# Designing a minibinder against RuvC

How can a small protein grip a surface that mixes oily side chains, exposed backbone and charges of both signs? This site on RuvC, the bacterial nuclease that resolves Holliday junctions, poses that problem: covering its nonpolar patches also displaces water from polar groups, which then need new partners.

Target sequence: MKILGIDPGLQITGFGIIEIDGKGEPKLFEYGHVRTAASEGLSKRVFKIYARINALINEAQPQVMAMESVFYATNVKTAITMGHVRGAVMVAAETSGIPVFEYAPREIKMSVVGNGAASKEQVQFMVQHLLGLKEKIEPIDASDALAAALCYWHRTNLK

Starting binder, 86 residues: DLDELYQELYFKNLVRIFKGGISAESFSDEDLDMLFGGQDPEEMKEKLERYAKKYKAAGETKLAAEFTLLKEKLEKWAKRKEAAAQ

Predicted complex (target, then binder):
Amino acid sequence: MKILGIDPGLQITGFGIIEIDGKGEPKLFEYGHVRTAASEGLSKRVFKIYARINALINEAQPQVMAMESVFYATNVKTAITMGHVRGAVMVAAETSGIPVFEYAPREIKMSVVGNGAASKEQVQFMVQHLLGLKEKIEPIDASDALAAALCYWHRTNLK
Amino acid sequence: DLDELYQELYFKNLVRIFKGGISAESFSDEDLDMLFGGQDPEEMKEKLERYAKKYKAAGETKLAAEFTLLKEKLEKWAKRKEAAAQ
């Protein structure tokens, strides 16, 4: 089973895929990011994110998508911009018939670190070591994406 | 409650890390800051000791040793944090 995590962002969208092996343990399949330039028009930036995530879904064929739910944005413009990116990513998922699950930031941090107020660095540390990686996950947006995928796995395998 | 459930997940994650071949011996002071930051040292010490005893009783000697070592590192880490806070 492959779980695709997404950390949506207009400038940087993080992605990460974990694969649950035959023993039921999470393994890193792939991670990365999509970067867009502020000099590009909004529609081109959103399409670039959509196209990359759609291609990733077609290539890796994950069974589910997980991402952080919208937390209250500091301003309306940021909330609208995030909505454009999240909408594009959700369309890519639904086009391939994979369900989307959302988790609050506290849920993700609790499931990975055991502390709902964990720093991004603490999340990054735990994701790295849970997946048995020798090197730090870069960019941190990819780590956040993997954390969302691990949150889905924890929530569905609480035994 | 949810907080208790997630605390159990934290220790299950530690078991996965140790079974994945990463030893508590390899944790630097910076790694311990990541592991223990934001945790109550006395509560964590009690839980680590409980897990060490649990796995020793289950015959999981290597895993029990990892929790014992991690508890010892926590004690030293807590003393360093206490000294630094003066």
């Amino acid at each position: 089973m492959k779980i695709l995590g997404i950390d949506p962002g207009l400038q940087i969208t993080g992605f990460g895929i974990i694969e649950i092996d035959g023993k039921g343990e999470p393994k890193l399949f792939e991670y990365g990011h999509v970067r867009t330039a502020a000099s590009e028009g909004l529609s081109k930036r959103v399409f670039k994110i959509y196209a990359r995530i759609n291609a990733l879904i077609n290539e890796a064929q994950p069974q589910v998508m997980a991402m952080e739910s919208v937390f209250y944005a500091t301003n309306v413009k940021t909330a609208i911009t995030m909505g454009h990116v999240r909408g594009a990513v959700m369309v890519a998922a639904e086009t391939s018939g994979i369900p989307v699950f959302e988790y609050a930031p506290r849920e993700i941090k609790m499931s990975v670190v055991g502390n709902g107020a964990a720093s991004k660095e603490q999340v990054q540390f735990m994701v790295q070591h849970l997946l048995g990686l020798k090197e730090k996950i870069e960019p941190i947006d990819a780590s956040d994406a993997l954390a969302a995928a691990l949150c889905y796995w924890h929530r569905t395998n609480l035994k | 409650d949810l907080d208790e459930l997630y605390q159990e997940l934290y220790f299950k994650n530690l078991v996965r890390i140790f079974k994945g071949g990463i030893s508590a011996e390899s944790f630097s002071d910076e790694d311990l800051d990541m592991l223990f930051g934001g945790q109550d040292p006395e509560e964590m010490k009690e839980k680590l000791e409980r897990y060490a005893k649990k796995y020793k009783a289950a015959g999981e000697t290597k895993l029990a040793a990892e929790f014992t070592l991690l508890k010892e590192k926590l004690e030293k880490w807590a003393k360093r944090k206490e000294a630094a806070a003066q």

All structures and binding effects described here are computed predictions, and none has been measured. Each design is made from the parent, the best design so far.

## Helix 1 and its neighbours

What does R16Y do to binder Arg16, which forms a salt bridge with target Glu25 and rests against Leu130 and Trp153? The design is expected to be a weaker binder, so the parent stays. Tyr16 touches target Glu25 and Pro26 but leaves Leu130 and Trp153. A rigid, neutral ring may suit this spot less well than a flexible, positive chain.

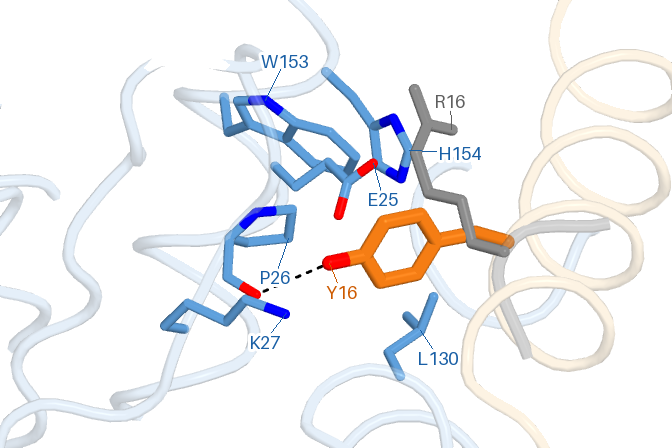
R16Y, with the old side chain in gray, the new one in orange, and target residues including Glu25, Pro26, Leu130 and Trp153 in blue. These views use one predicted model apiece and draw its polar contacts as dashes; a bond that most other predictions lack is treated as absent in the text.

How does N13M/D31Y fare? Binder Asn13 hydrogen-bonds to target His154 and the backbone of Ser111 and Val112, and touches Leu130; binder Asp31, in helix 2, lies against target Phe125. A much weaker binder is expected, and both mutations are dropped. The complex cannot be modelled reliably. Methionine's inability to replace the amide's hydrogen bonds is a plausible cause, though Tyr31 may contribute.

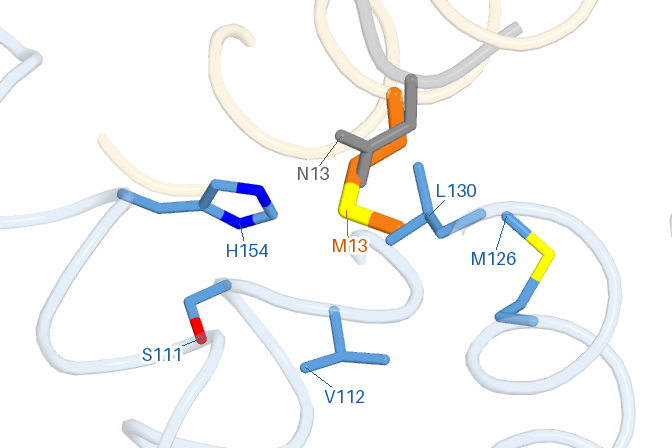
N13M beside target Ser111, Val112, Leu130 and His154.

What follows from L9E/Q39M, when binder Leu9 contacts target His154 and Leu158, and binder loop residue Gln39 only grazes target Val113 and Gly114? This design is expected to be a stronger binder and becomes the parent. Glu9 keeps leucine's contacts, adding a hydrogen bond to target Ser111 and a salt bridge to Arg155, while Met39 settles against target Gly114. The gain could come from the polar pairing, the closer loop contact, or both.

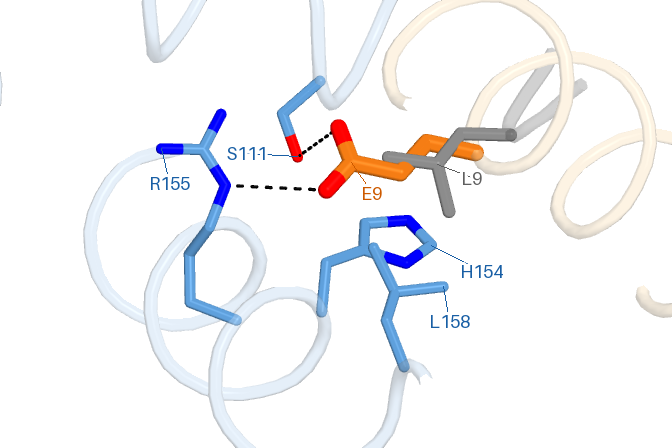
L9E among target Ser111, His154, Arg155 and Leu158.

## Helix 2 and the early turns of helix 1

What is the effect of L5M/M34D? Binder Leu5 touches target Leu158, while binder Met34 lies across target Glu121, Gln122 and Phe125, its backbone hydrogen-bonded to Gln122. The pair is expected to make a much weaker binder and is discarded. Met5 shifts to target Arg155, and binder Glu9 loses its salt bridge there, along with some packing. Asp34 keeps the backbone bond but leaves target Glu121. A short carboxylate probably sits poorly beside an acid and an aromatic ring, although neither mutation is tested alone.

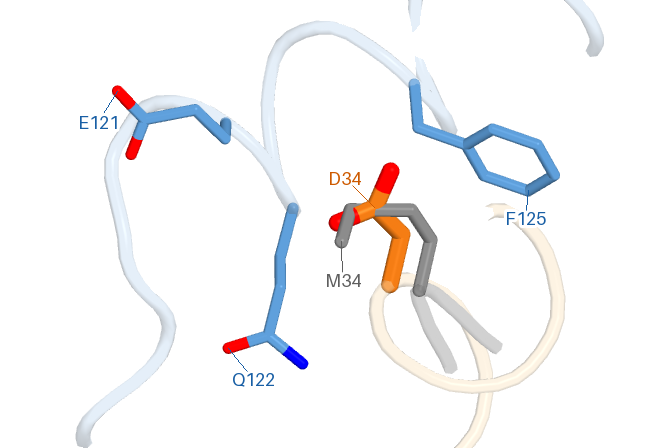
M34D beside target Glu121, Gln122 and Phe125.

What happens when E9Q removes the charge from binder Glu9, which bonds to target Ser111 and Arg155 and touches His154 and Leu158? Predicted binding is about the same, and the parent keeps Glu9. Gln9 contacts only target His154, which suggests that glutamate's polar bonds bring little net benefit, perhaps because water competes for them.

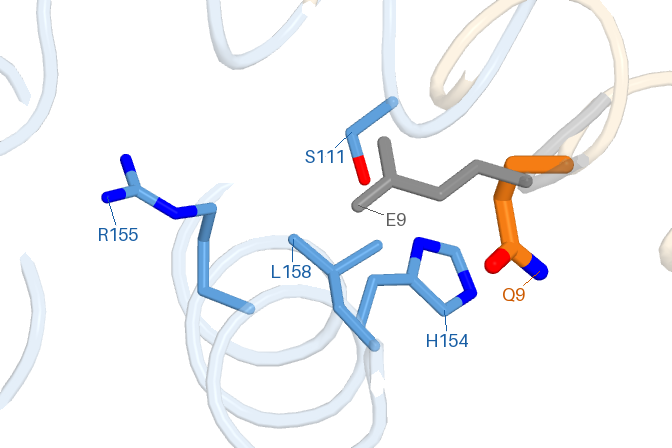
E9Q with target Ser111, His154, Arg155 and Leu158.

How does M34T alone affect the binder, replacing the methionine that spans target Glu121, Gln122 and Phe125? The result is expected to be a much weaker binder, so Met34 stays. Thr34 touches target Gln122, Phe125 and Met126, but its backbone bond to Gln122 is gone, as is that of binder Gly37. Since both short replacements lose Glu121, methionine's long, unbranched chain may be what seats this region.

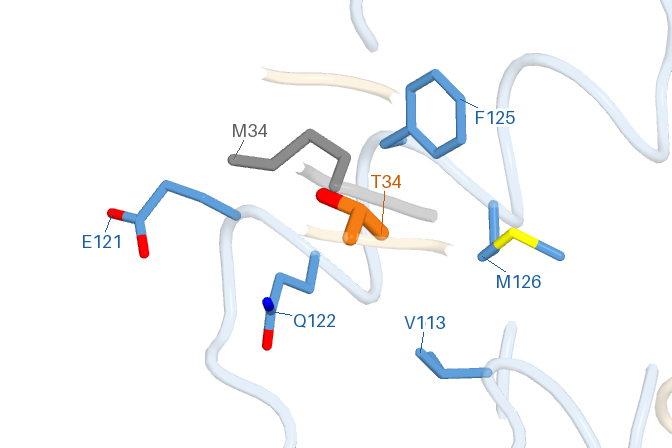
M34T near target Glu121, Gln122, Phe125 and Met126.

## Around the target's Gly114 loop

What comes of Y10T, which removes the binder ring lying on target Val113 and Gly114? A weaker binder is expected, and the parent is retained. Thr10 reaches the same residues, and binder Asp3 and Tyr6 gain contacts, but binder Glu9 loses its hold on target Ser111 and His154. The smaller side chain may let helix 1 settle differently.

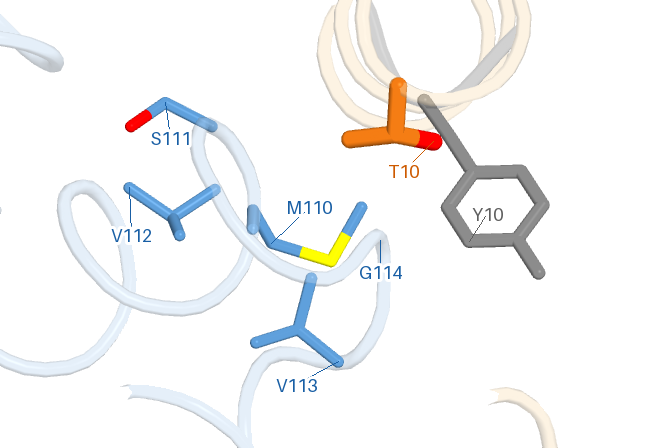
Y10T beside target Met110 through Gly114.

And M39F, at the binder methionine that rests on target Gly114? This is expected to be a comparable binder, so Met39 remains. Phe39 touches target Asn115 as well as Gly114, while binder Glu9 loses some packing against target Ser111. The loop position appears to accept either large nonpolar side chain.

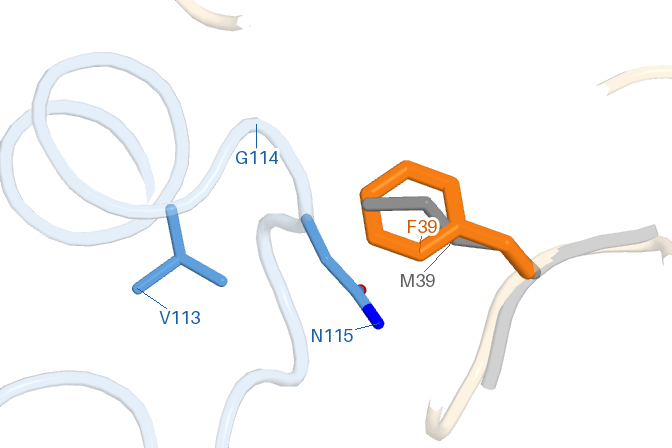
M39F next to target Val113, Gly114 and Asn115.

## The target's Phe125 helix and adjoining surface

What does E9S/I17Q do? Binder Glu9 bonds to target Ser111 and Arg155, and binder Ile17 sits against target Met126 and His129. The design is expected to be a far weaker binder and is set aside. No dependable bound structure emerges. Because glutamine is tolerated at position 9, suspicion falls on the loss of Ile17's nonpolar surface, but the shorter Ser9 could also matter.

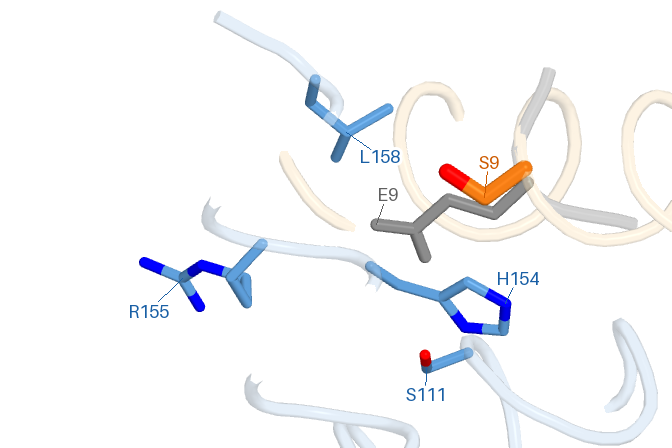
E9S facing target Ser111, His154, Arg155 and Leu158.

How does I22V/L35F compare, given that binder Ile22 meets target His129 and binder Leu35 meets target Phe125? The prediction is a weaker binder, and neither mutation is kept. Val22 makes no lasting contact, whereas Phe35 reaches target Met126 as well as Phe125. Shortening the loop side chain may cost useful packing, or the new ring may fit awkwardly.

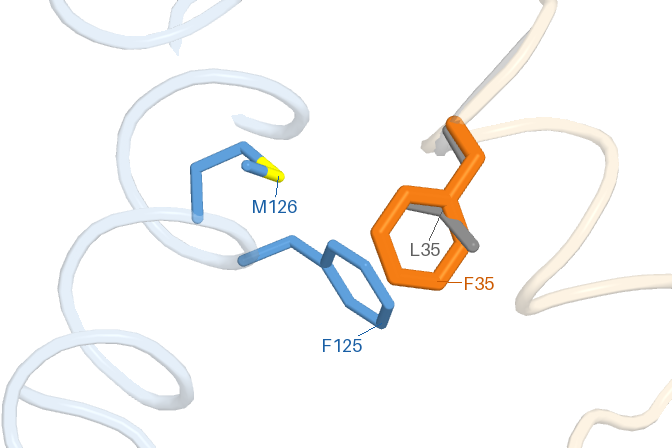
L35F beside target Phe125 and Met126.

## Along helix 1 and the loop after helix 2

What if Y10V puts a small nonpolar group where binder Tyr10 covers target Val113 and Gly114? It is expected to give a weaker binder, so Tyr10 stays. Val10 keeps both contacts, and binder Asp3 and Tyr6 again gain others, while binder Glu9 loses its bonds to target Ser111 and Arg155. The resemblance to threonine suggests that size or shape matters more here than polarity.

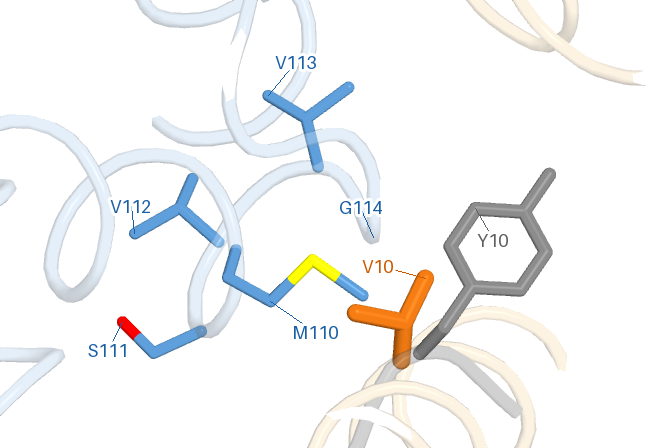
Y10V alongside target Met110 through Gly114.

What about Y10L/G38Y, which changes that same tyrosine over target Val113 and Gly114 together with binder Gly38, lightly brushing target Asn115? A much weaker binder is expected, leaving the parent in place. Its placement on the target is too uncertain for contacts to explain the result. Losing the ring, the loop's glycine flexibility, or both could be responsible.

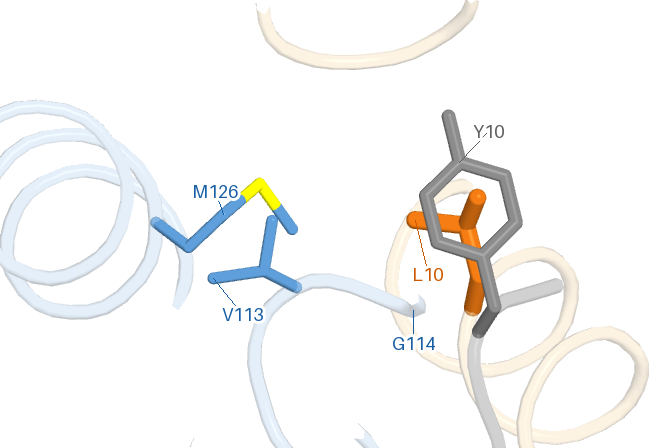
Y10L near target Val113, Gly114 and Met126.

How does R16K play out, when binder Arg16 pairs with target Glu25 and contacts Pro26, Leu130 and Trp153? The design is expected to be a stronger binder and takes over as parent. Lys16 lies against target Pro26 and Leu130 without the salt bridge, so the contacts do not explain the gain. Taken with the tyrosine result, this suggests that a flexible, positive chain matters more than that particular bridge.

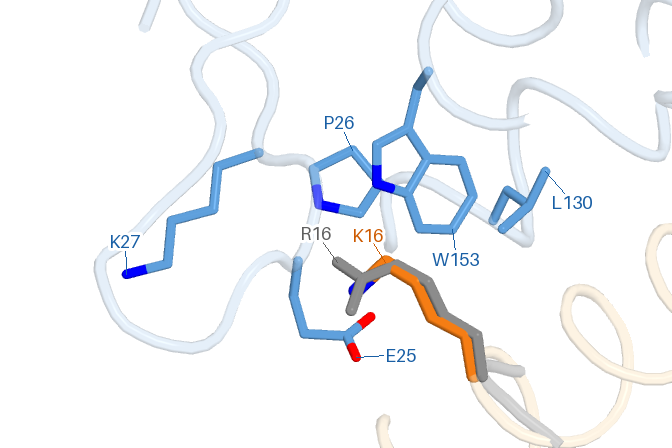
R16K among target Glu25, Pro26, Leu130 and Trp153.

What does F11E change, given that binder Phe11 has no persistent contact with the target? A much stronger binder is expected, and the mutation is carried forward. Glu11 has no regular partner on the target either. Binder Met39 gains target Val113 while binder Tyr10 loses target Gly114, shifts that hardly account for the effect. Replacing a possibly exposed oily ring with a charge may favor the binder's bound shape.

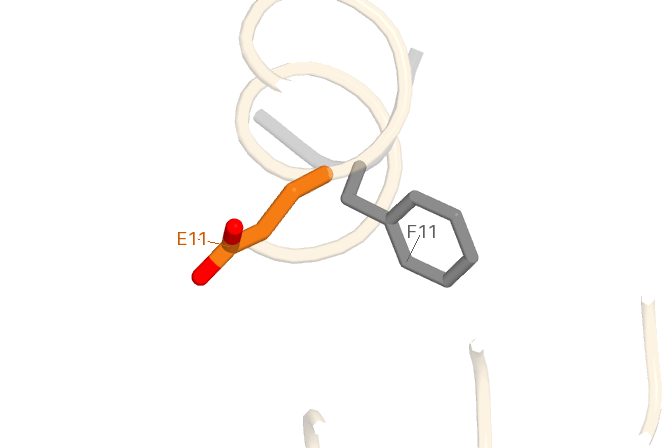
F11E, with no target residue near enough to be drawn.

What happens when E9K reverses the charge of binder Glu9, now bonded to target Ser111 and Arg155 and touching His154? This is expected to be a far weaker binder, so Glu9 is retained. Lys9 touches only target His154, and binder Leu5 loses target Arg155. Neutral glutamine gives up the same bonds at no clear cost in an earlier parent, so repulsion from Arg155 is the likelier cause.

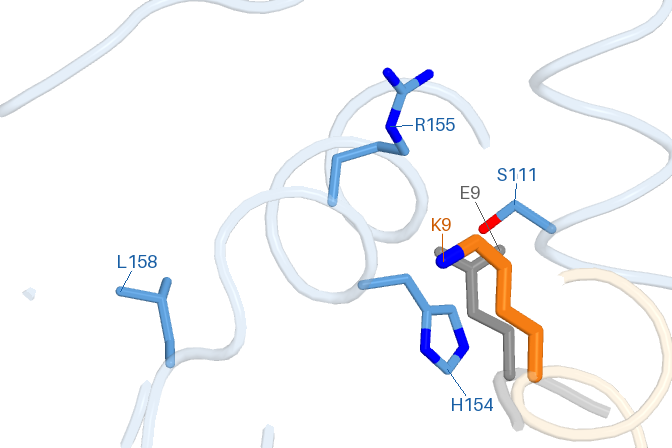
E9K beside target Ser111, His154, Arg155 and Leu158.

## The whole interface

The best design carries L9E/F11E/R16K/Q39M. It is expected to be a much stronger binder than the start, and its interface is modelled with confidence.

Final sequence: DLDELYQEEYEKNLVKIFKGGISAESFSDEDLDMLFGGMDPEEMKEKLERYAKKYKAAGETKLAAEFTLLKEKLEKWAKRKEAAAQ

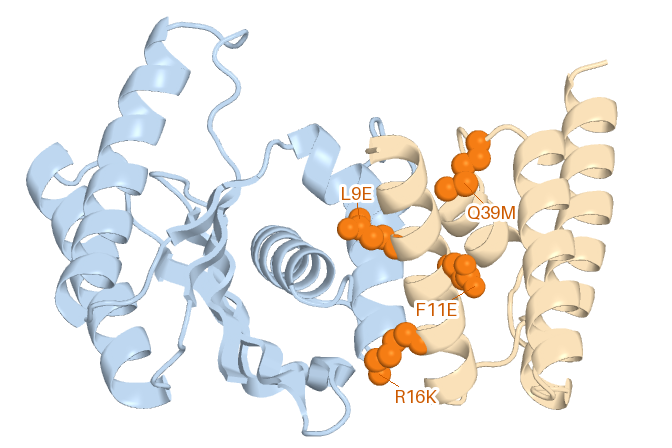
The final complex, with the target in pale blue, the binder in pale orange, and side chains that differ from the start as orange spheres.

On binder helix 1, the predictions favor glutamate or glutamine at position 9 near target Arg155, tyrosine at 10 over target Val113, and lysine at 16 beside target Glu25, Pro26 and Leu130. Away from the contact surface, they strongly prefer glutamate to phenylalanine at 11. They also support keeping the hydrogen-bonding Asn13 and nonpolar Ile17, though that evidence comes from paired mutations.

Further along the binder, they favor methionine at 34 against target Glu121, Gln122 and Phe125, and accept methionine or phenylalanine at 39 over target Gly114. Binder Ile22, Leu35 and Gly38 are worth keeping provisionally, since each is changed only in a pair. The clearest things to avoid, by these predictions, are a positive charge at 9, a small branched residue at 10, and a short polar side chain at 34.